The target is transcription elongation factor S-II from Tubulinosematidae, or possibly one domain of it.

Target: MDFNTQRNKENDVSKKQTKQEILQQYTTNNDMANKCLRIFFDAIQENLEDGDNHRIASVASNIINSLLKNNLLNDKNLLKSKVLNLKDKNNKSLCKNVYEGSISAEKFVFMSIDEMKSEELKKIESNMQKNILLEMQIPQIKGETDMFQCGKCGKRECSYRQLQTRSADEPMTTFVTCVCGHRWKF

Starting design, a 64-residue minibinder: MDEIEKLKKKNEIMLIKALKKFKRLDDSDDDSEENEKLKKEIMKIIVFLIERHLLFQEVEKEFD

Computed backbone of the complex, before any changes:
Amino acid sequence: MDFNTQRNKENDVSKKQTKQEILQQYTTNNDMANKCLRIFFDAIQENLEDGDNHRIASVASNIINSLLKNNLLNDKNLLKSKVLNLKDKNNKSLCKNVYEGSISAEKFVFMSIDEMKSEELKKIESNMQKNILLEMQIPQIKGETDMFQCGKCGKRECSYRQLQTRSADEPMTTFVTCVCGHRWKF
Amino acid sequence: MDEIEKLKKKNEIMLIKALKKFKRLDDSDDDSEENEKLKKEIMKIIVFLIERHLLFQEVEKEFD
């Protein structure tokens, strides 16, 4: 008793609450809400560099209360989607904005998948589209070789690229581009 | 409302495409600096997609 109460009124900087002690302050008689409170707390905490656990608990509680208010706490797919986006290390700006309050708990609960994407995540997805969905990257048109003569302009200033477009035992396909922009293949 | 399932399916499809593209580039005789850079970019995408797949599994476990 006496060690725990001495001078605590003046400055209580020597005692740090555990995660369990902090979350107990927001625990109710709703078992699903209490489970989700812990899940959302962990999701936010893990995706922040230096978050304050008291603030994280407050924000998580606000999210759970908004879900309860709107009868969404029974929608497991919605819950999983929200937790996934808060935990996503490539979407840290969402987690930070929710923690700081620039995205309110109410707004966050109703955000769609597209609305939850940060600019960083959009950039990653754009890069995937460029690199995975493009069939061929055509190099800048330079006159790198004189092996080919252009049938359009007559110059021998072309670049080329070789790709496998048939079975492995067939020759590769050569794509040629003249500096004039004319293209053909073999 | 199958948001999470749509994300999982898109992730799986993209991972398959990324793996196929990497194999095509790795099997080619093109040893240019440009081809090596592209292979590295595709490998980063593969790692990202695998990490996202593992995140889906982690979140599913949380709600079991």
């Amino acid at each position: 008793m006496d060690f725990n109460t001495q001078r605590n009124k003046e400055n209580d900087v020597s005692k740090k609450q555990t995660k369990q002690e902090i979350l107990q302050q927001y625990t109710t008689n709703n078992d699903m809400a209490n489970k989700c409170l812990r899940i959302f707390f962990d999701a936010i905490q893990e995706n922040l560099e230096d978050g304050d656990n008291h603030r994280i608990a407050s924000v998580a509680s606000n999210i759970i209360n908004s879900l309860l208010k709107n009868n969404l706490l029974n929608d497991k797919n919605l819950l999983k989607s929200k937790v996934l986006n808060l935990k996503d290390k490539n979407n840290k700006s969402l987690c930070k904005n929710v923690y700081e309050g620039s995205i309110s708990a109410e707004k966050f609960v109703f955000m769609s998948i597209d609305e939850m994407k940060s600019e960083e995540l959009k950039k990653i997805e754009s890069n995937m589209q460029k690199n995975i969905l493009l069939e061929m990257q055509i190099p800048q048109i330079k006159g790198e070789t004189d092996m080919f003569q252009c049938g359009k302009c007559g110059k021998r200033e072309c670049s080329y690229r070789q790709l496998q477009t048939r079975s492995a035992d067939e020759p590769m396909t050569t794509f040629v581009t003249c500096v004039c922009g004319h293209r053909w293949k073999f | 409302m199958d948001e999470i399932e749509k994300l999982k399916k898109k992730n799986e499809i993209m991972l398959i495409k990324a793996l196929k593209k990497f194999k095509r580039l790795d099997d080619s005789d093109d040893d240019s600096e440009e081809n090596e850079k592209l292979k590295k970019e595709i490998m980063k995408i593969i790692v990202f997609l695998i990490e996202r797949h593992l995140l889906f599994q982690e979140v599913e476990k949380e709600f079991d």

Every structure and every verdict below was computed from models of the complex; nothing here was measured in a lab.

The first mutant carried three substitutions: Leu7→Gln in helix 1, and Leu38→Glu and Glu62→Asp in helix 2. It is predicted to strengthen binding, so all three were carried forward. Gln7 still packed against the target's Ile113, while position 38 went from a marginal contact to none. Glu62 had packed on the target's Ile39; Asp62 instead formed a salt bridge with the target's Lys87. The binder also shifted, giving its Lys10 a salt bridge with the target's Glu125 but costing Met14 and Ala18 their packing on Ile132. The new charge pairs may have helped, though the three substitutions can't be separated.

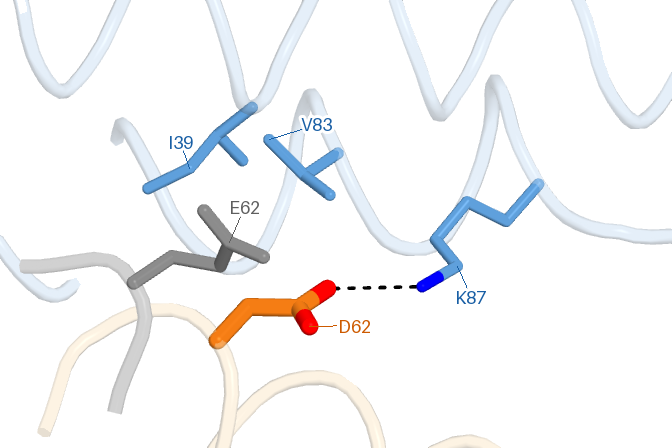
Close-up of Glu62→Asp with the target's Ile39, Val83 and Lys87; the old side chain is gray, the new one orange and the target's residues blue. The close-ups each come from a single predicted structure, whose polar contacts are dashed; the text goes by what most predictions agree on, which may be fewer bonds.

Next came Met1→Ser, Asp2→Met, Ile4→Phe and Asp62→Leu together. This mutant is a better predicted binder than the working design and replaced it. Ser1, in the loop before helix 1, hydrogen-bonded to the target's Asp75 through both its backbone and its side chain. Phe4 kept the old packing on Asn77, Lys80 and Ser81 and added Leu84. Leu62 packed on Ile39 and Lys87, replacing the salt bridge from Asp62. Met2 lost the hydrogen bond Asp2 had made to Asn77. A larger hydrophobic side chain at position 4 plausibly helped, but the gain belongs to the set.

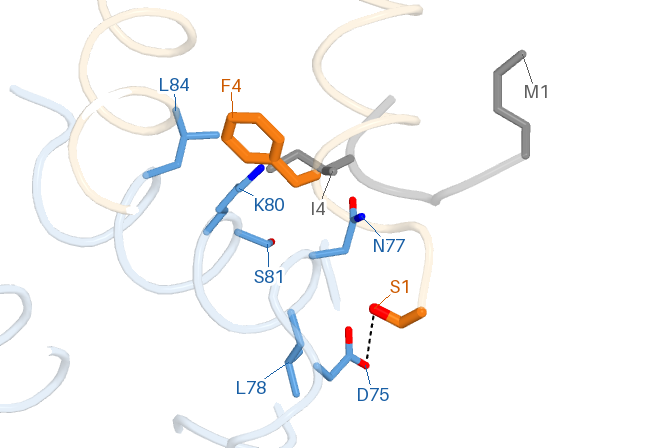
Close-up of Ile4→Phe and Met1→Ser, with the target's Asp75, Asn77, Leu78, Lys80, Ser81 and Leu84.

Ser1→Thr, Met2→Leu, Phe4→Glu and Met14→Leu were then made on that design. The mutant is predicted to weaken binding greatly, so the working design stayed as it was. Glu4 hydrogen-bonded to the target's Ser81, but the packing on Asn77, Lys80 and Leu84 was gone. Thr1 lost both bonds to Asp75, and the binder shifted. Swapping an aromatic ring for a charged side chain at a largely packed position is a likely contributor.

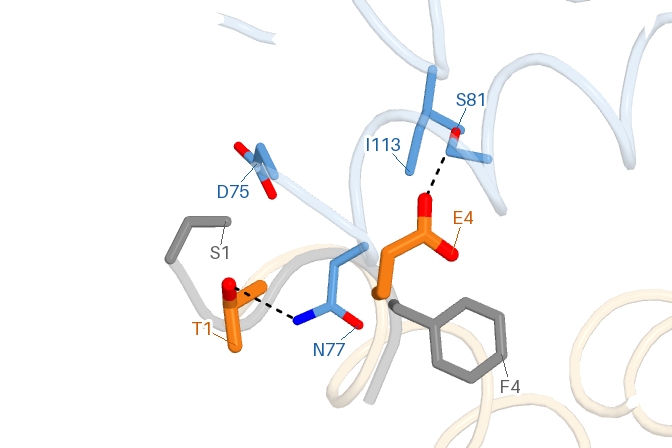
Close-up of Phe4→Glu and Ser1→Thr, the old binder laid onto the new pose, with the target's Asp75, Asn77, Ser81 and Ile113.

The following mutant combined Met2→Val with two helix 2 substitutions, Leu55→Ser and Phe56→Trp. It is a far poorer predicted binder and was dropped. In the working design, Leu55 packed on the target's Leu84, Lys87 and Asp88, and Phe56 on Leu84. Ser55 touched nothing, and Trp56 packed on Lys76 instead. The whole binder was placed differently, so individual contacts are hard to compare, but a small polar serine can't replace leucine's greasy surface, which may be part of the loss.

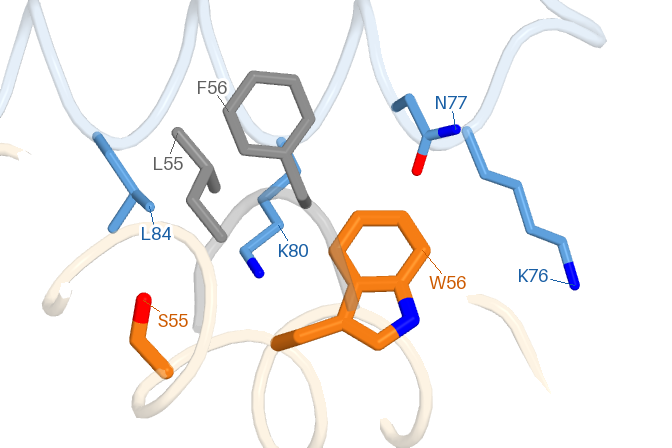
Close-up of Leu55→Ser and Phe56→Trp, the old binder laid onto the new pose, with the target's Lys76, Asn77, Lys80 and Leu84.

Glu5→Asn, Glu51→His, Glu58→Asp and Val59→Lys made up the next mutant. Binding is predicted to weaken by a large margin, and the working design was kept. Val59 had packed on the target's Lys80, Val83 and Leu84. Lys59 still reached Val83 and Leu84, but now lay close to the target's Lys87, a like charge. Asp58 lost the salt bridge Glu58 had made with that same lysine. Adding positive charge beside a lysine while losing a negative partner probably hurt, although the other substitutions may share the blame.

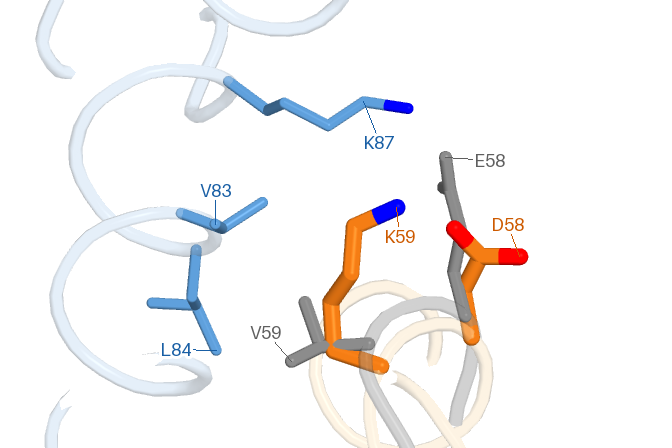
Close-up of Val59→Lys and Glu58→Asp, the old binder laid onto the new pose, with the target's Val83, Leu84 and Lys87.

A mutant with Glu3→Asp, Ala18→Leu, Glu58→Gln and Leu62→Val is a poorer predicted binder, so none of the four was kept. Asp3 gave up the hydrogen bond to the target's Ser81 and the packing on Ile113, and packed on Asn77 instead. Leu18 gained packing on Met128. Gln58, which is neutral, no longer formed the salt bridge with Lys87, and Val62 kept Ile39 but lost Lys87. The lost charge pairing is one plausible reason among several.

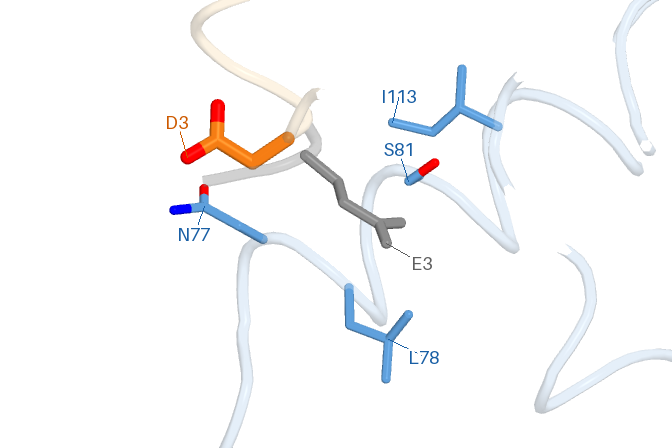
Close-up of Glu3→Asp, with the target's Asn77, Leu78, Ser81 and Ile113.

With Lys23→Gln, Phe56→Lys and Glu58→Phe, the mutant is predicted to bind far more weakly, and the working design stood. Position 23 touched nothing before or after. Lys56 still packed on the target's Leu84, and Phe58 still packed on Lys87, but without Glu58's salt bridge. Replacing an aromatic side chain with a charged one at 56, and a charged one with an aromatic at 58, may have cost binding at both sites; the contacts alone don't account for so large a drop.

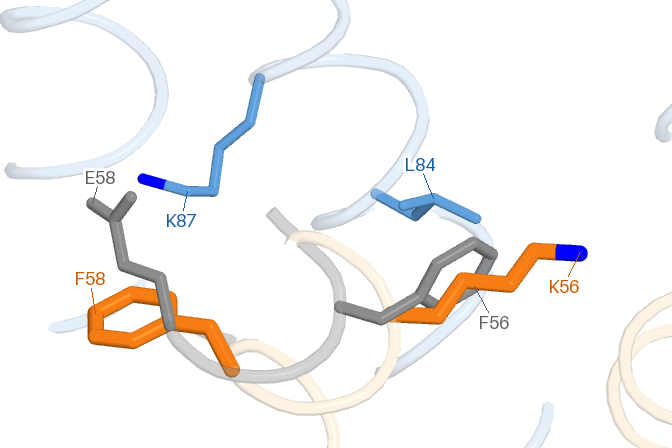
Close-up of Glu58→Phe and Phe56→Lys, with the target's Leu84 and Lys87.

Glu3→Trp, Lys23→Ala and Glu58→Asp were tried together next. The mutant is predicted to weaken binding, so the working design was unchanged. Trp3 packed on the target's Ser81 and Ile113 but lost Glu3's hydrogen bond to Ser81. Ala23, like Lys23, had no contact. Asp58 made no steady contact, so both the salt bridge and the packing on Lys87 disappeared. Aspartate's shorter side chain may explain that missing reach.

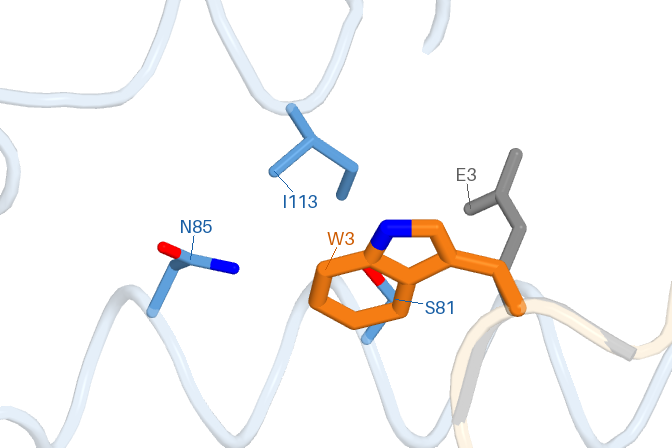
Close-up of Glu3→Trp, the old binder laid onto the new pose, with the target's Ser81, Asn85 and Ile113.

Another mutant held Gln7→Leu, Glu51→Pro, Arg52→Lys and Asp64→Leu. It is a poorer predicted binder and was not carried forward. Lys52 kept the salt bridge with the target's Asp88 and added one with Glu125, while losing the packing on Leu121. Leu7 still packed on Ile113 but had no hydrogen bond to Ser81. Leu64 kept the backbone hydrogen bond to Lys35. Pro51 sits within helix 2, where proline tends to disrupt helical structure; that may matter more than the charge-preserving change at 52.

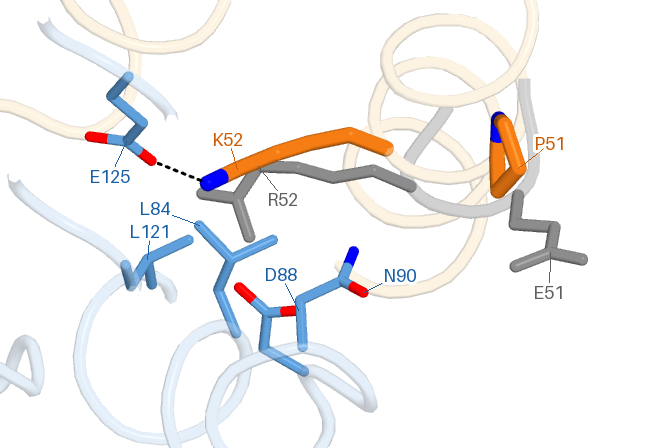
Close-up of Arg52→Lys and Glu51→Pro, with the target's Leu84, Asp88, Asn90, Leu121 and Glu125.

Met2→Val, Phe48→Arg and Phe63→Ala gave a mutant that is predicted to weaken binding severely, leaving the working design in place. Phe63 had packed on the target's Ile39, Leu79, Lys80 and Val83; Ala63 kept only Lys80. Arg48 gained a hydrogen bond to Asn90 and kept packing on Ile124, but lost Glu120 and Leu121. The likely cost is the loss of two large aromatic surfaces, though their shares can't be told apart.

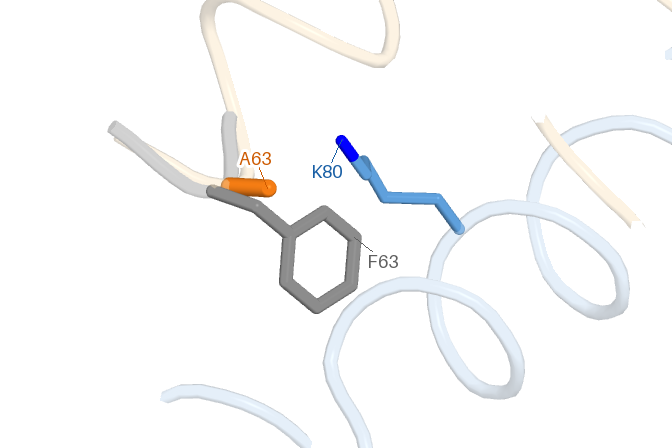
Close-up of Phe63→Ala, the old binder laid onto the new pose, with the target's Lys80.

Then came Met14→Lys, Phe48→Tyr, Glu58→Leu and Phe63→Tyr. This mutant is a far poorer predicted binder, and the working design remained. Tyr63 kept all of Phe63's contacts and added the target's Met32. Tyr48 kept Leu121 and Ile124 but lost Asn90 and Glu120. Lys14 lost Glu125 but kept Met128, and Leu58 packed on Lys87 without a salt bridge. The extra hydroxyls and the lost charge pairing may have contributed, but these contacts don't really explain the size of the drop.

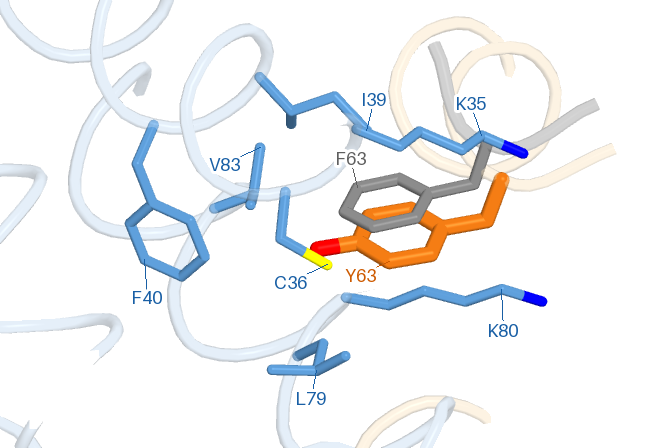
Close-up of Phe63→Tyr, with the target's Lys35, Cys36, Ile39, Phe40, Leu79, Lys80 and Val83.

Ser1→Tyr, Phe56→Glu, Leu62→Ile and Phe63→Asp formed the next mutant. It is predicted to bind much more weakly, so it was set aside. Asp63 made a salt bridge with the target's Lys80 but lost the packing on Ile39, Leu79 and Val83. Glu56 hardly met Leu84, Tyr1 lost both bonds to Asp75, and Ile62 kept only Ile39. One salt bridge probably didn't repay the hydrophobic contact given up at 63 and 56.

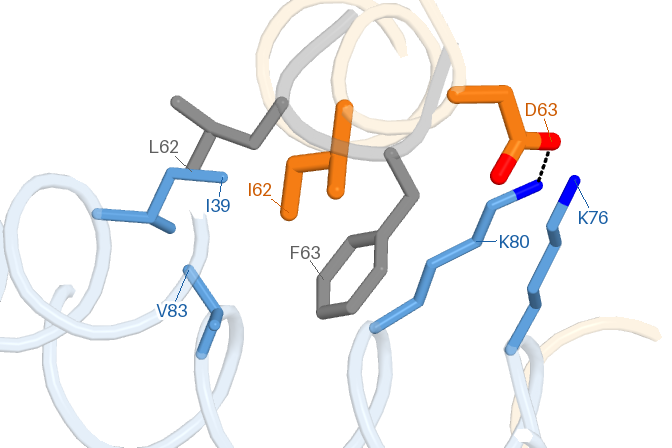
Close-up of Phe63→Asp and Leu62→Ile, the old binder laid onto the new pose, with the target's Ile39, Lys76, Lys80 and Val83.

For Glu3→Gln, Lys20→Met, Glu58→Asp and Leu62→Asn, the prediction is binding about equal to the working design, which was retained. Gln3 kept the hydrogen bond to the target's Ser81 and the packing on Ile113, and added bonds to Asn77 and the backbone of Met111. Asp58 kept the salt bridge with Lys87 this time, and Asn62 still packed on Ile39. Position 20 had no contact either way. Gains at 3 may have offset the lost packing of Leu62 on Lys87.

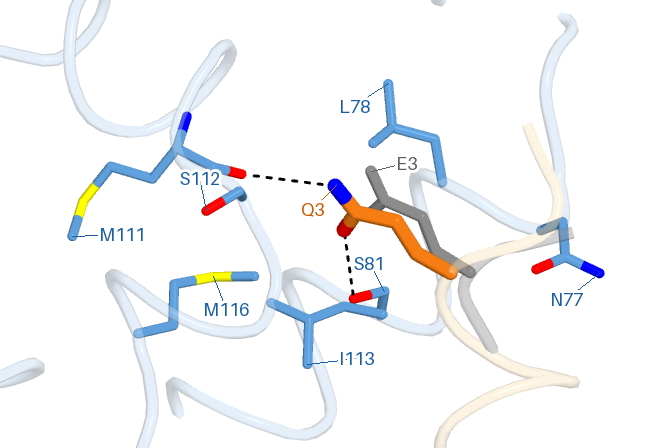
Close-up of Glu3→Gln, with the target's Asn77, Leu78, Ser81, Met111, Ser112, Ile113 and Met116.

Phe4→Ser, Gln7→Tyr and Arg52→Tyr followed. The mutant is predicted to weaken binding greatly, and the working design was kept. Ser4 packed only on the target's Asn77, losing Lys80, Ser81 and Leu84. Tyr7 packed on Ile113, Lys117 and Leu121 but lost the bond to Ser81, while Tyr52 packed on Leu84 and Leu121 without Arg52's salt bridge to Asp88. Serine's small polar side chain is a plausible weak point at 4, but all three changes could matter.

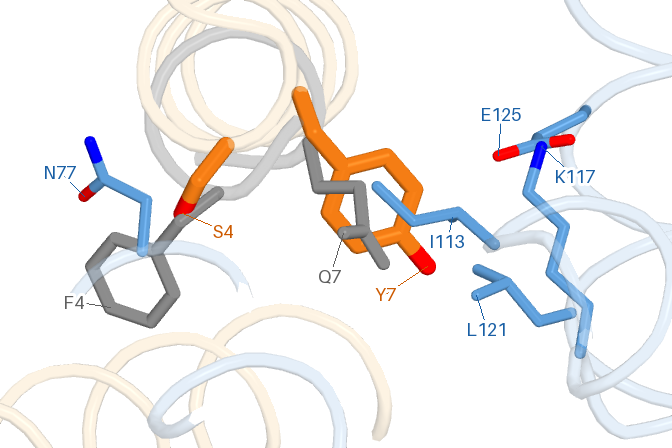
Close-up of Phe4→Ser and Gln7→Tyr, the old binder laid onto the new pose, with the target's Asn77, Ile113, Lys117, Leu121 and Glu125.

With Glu3→Ala, Met14→Leu and Lys20→Gly, predicted binding was essentially unchanged, and the working design stayed. Ala3 lost the hydrogen bond to the target's Ser81 but kept packing on Ile113, and its backbone bonded to Asn77. Leu14 held Met128 and lost Glu125; position 20 remained without contact. Leucine and methionine are both hydrophobic, which may be why the swap at 14 was tolerated.

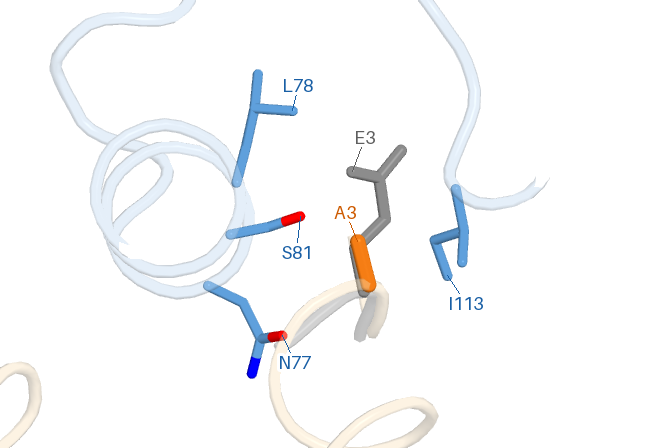
Close-up of Glu3→Ala, with the target's Asn77, Leu78, Ser81 and Ile113.

Glu3→Ala also appeared with Ala18→Asn and Asp29→Gly. This mutant is predicted to bind about as well as the working design, which was not replaced. Ala3 made the same contacts as in the previous mutant. Asn18 only grazed Met128, as Ala18 had, and position 29, in the loop between the helices, touched nothing. The bond from Glu3 to Ser81 therefore looks dispensable in these models.

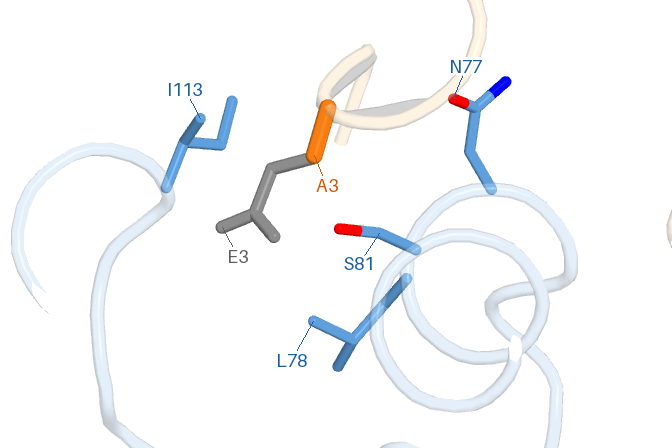
Close-up of Glu3→Ala, here alongside Ala18→Asn and Asp29→Gly, with the target's Asn77, Leu78, Ser81 and Ile113.

The best design overall is thus the second mutant, which differs from the start at positions 1, 2, 4, 7, 38 and 62.

Final design: SMEFEKQKKKNEIMLIKALKKFKRLDDSDDDSEENEKEKKEIMKIIVFLIERHLLFQEVEKLFD

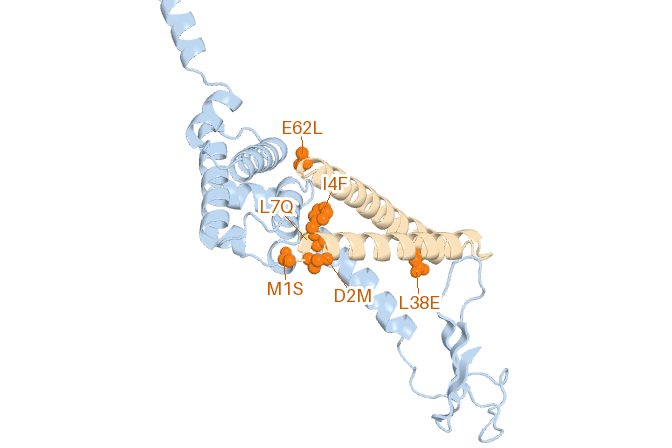
The whole final complex, with the target pale blue, the binder pale orange and the side chains that differ from the start shown as orange spheres.

What the predictions favor for this target is a hydrophobic core along helix 2, framed by charges. Phe48, Leu55, Phe56, Val59 and Phe63 cover the target's Ile39, Val83, Leu84, Leu121 and Ile124, and every mutant that changed any of them was predicted to be far worse. Keep those side chains large and greasy where they are now, and avoid small, polar or charged replacements, bearing in mind that each was changed in company. Position 4 in helix 1 seems to want a bulky hydrophobic side chain too, since Glu and Ser both appeared in much weaker mutants. Glu58 suits the target's Lys87, and Asp can serve if it keeps the salt bridge; at 52, a positive charge facing Asp88 is the safer choice. Position 3 is forgiving, accepting Gln or Ala, and 14 tolerated Leu. Positions 20 and 29 made no contact and could change without predicted harm in the sets tried. Leucine at 62 is a reasonable default, not a proven need.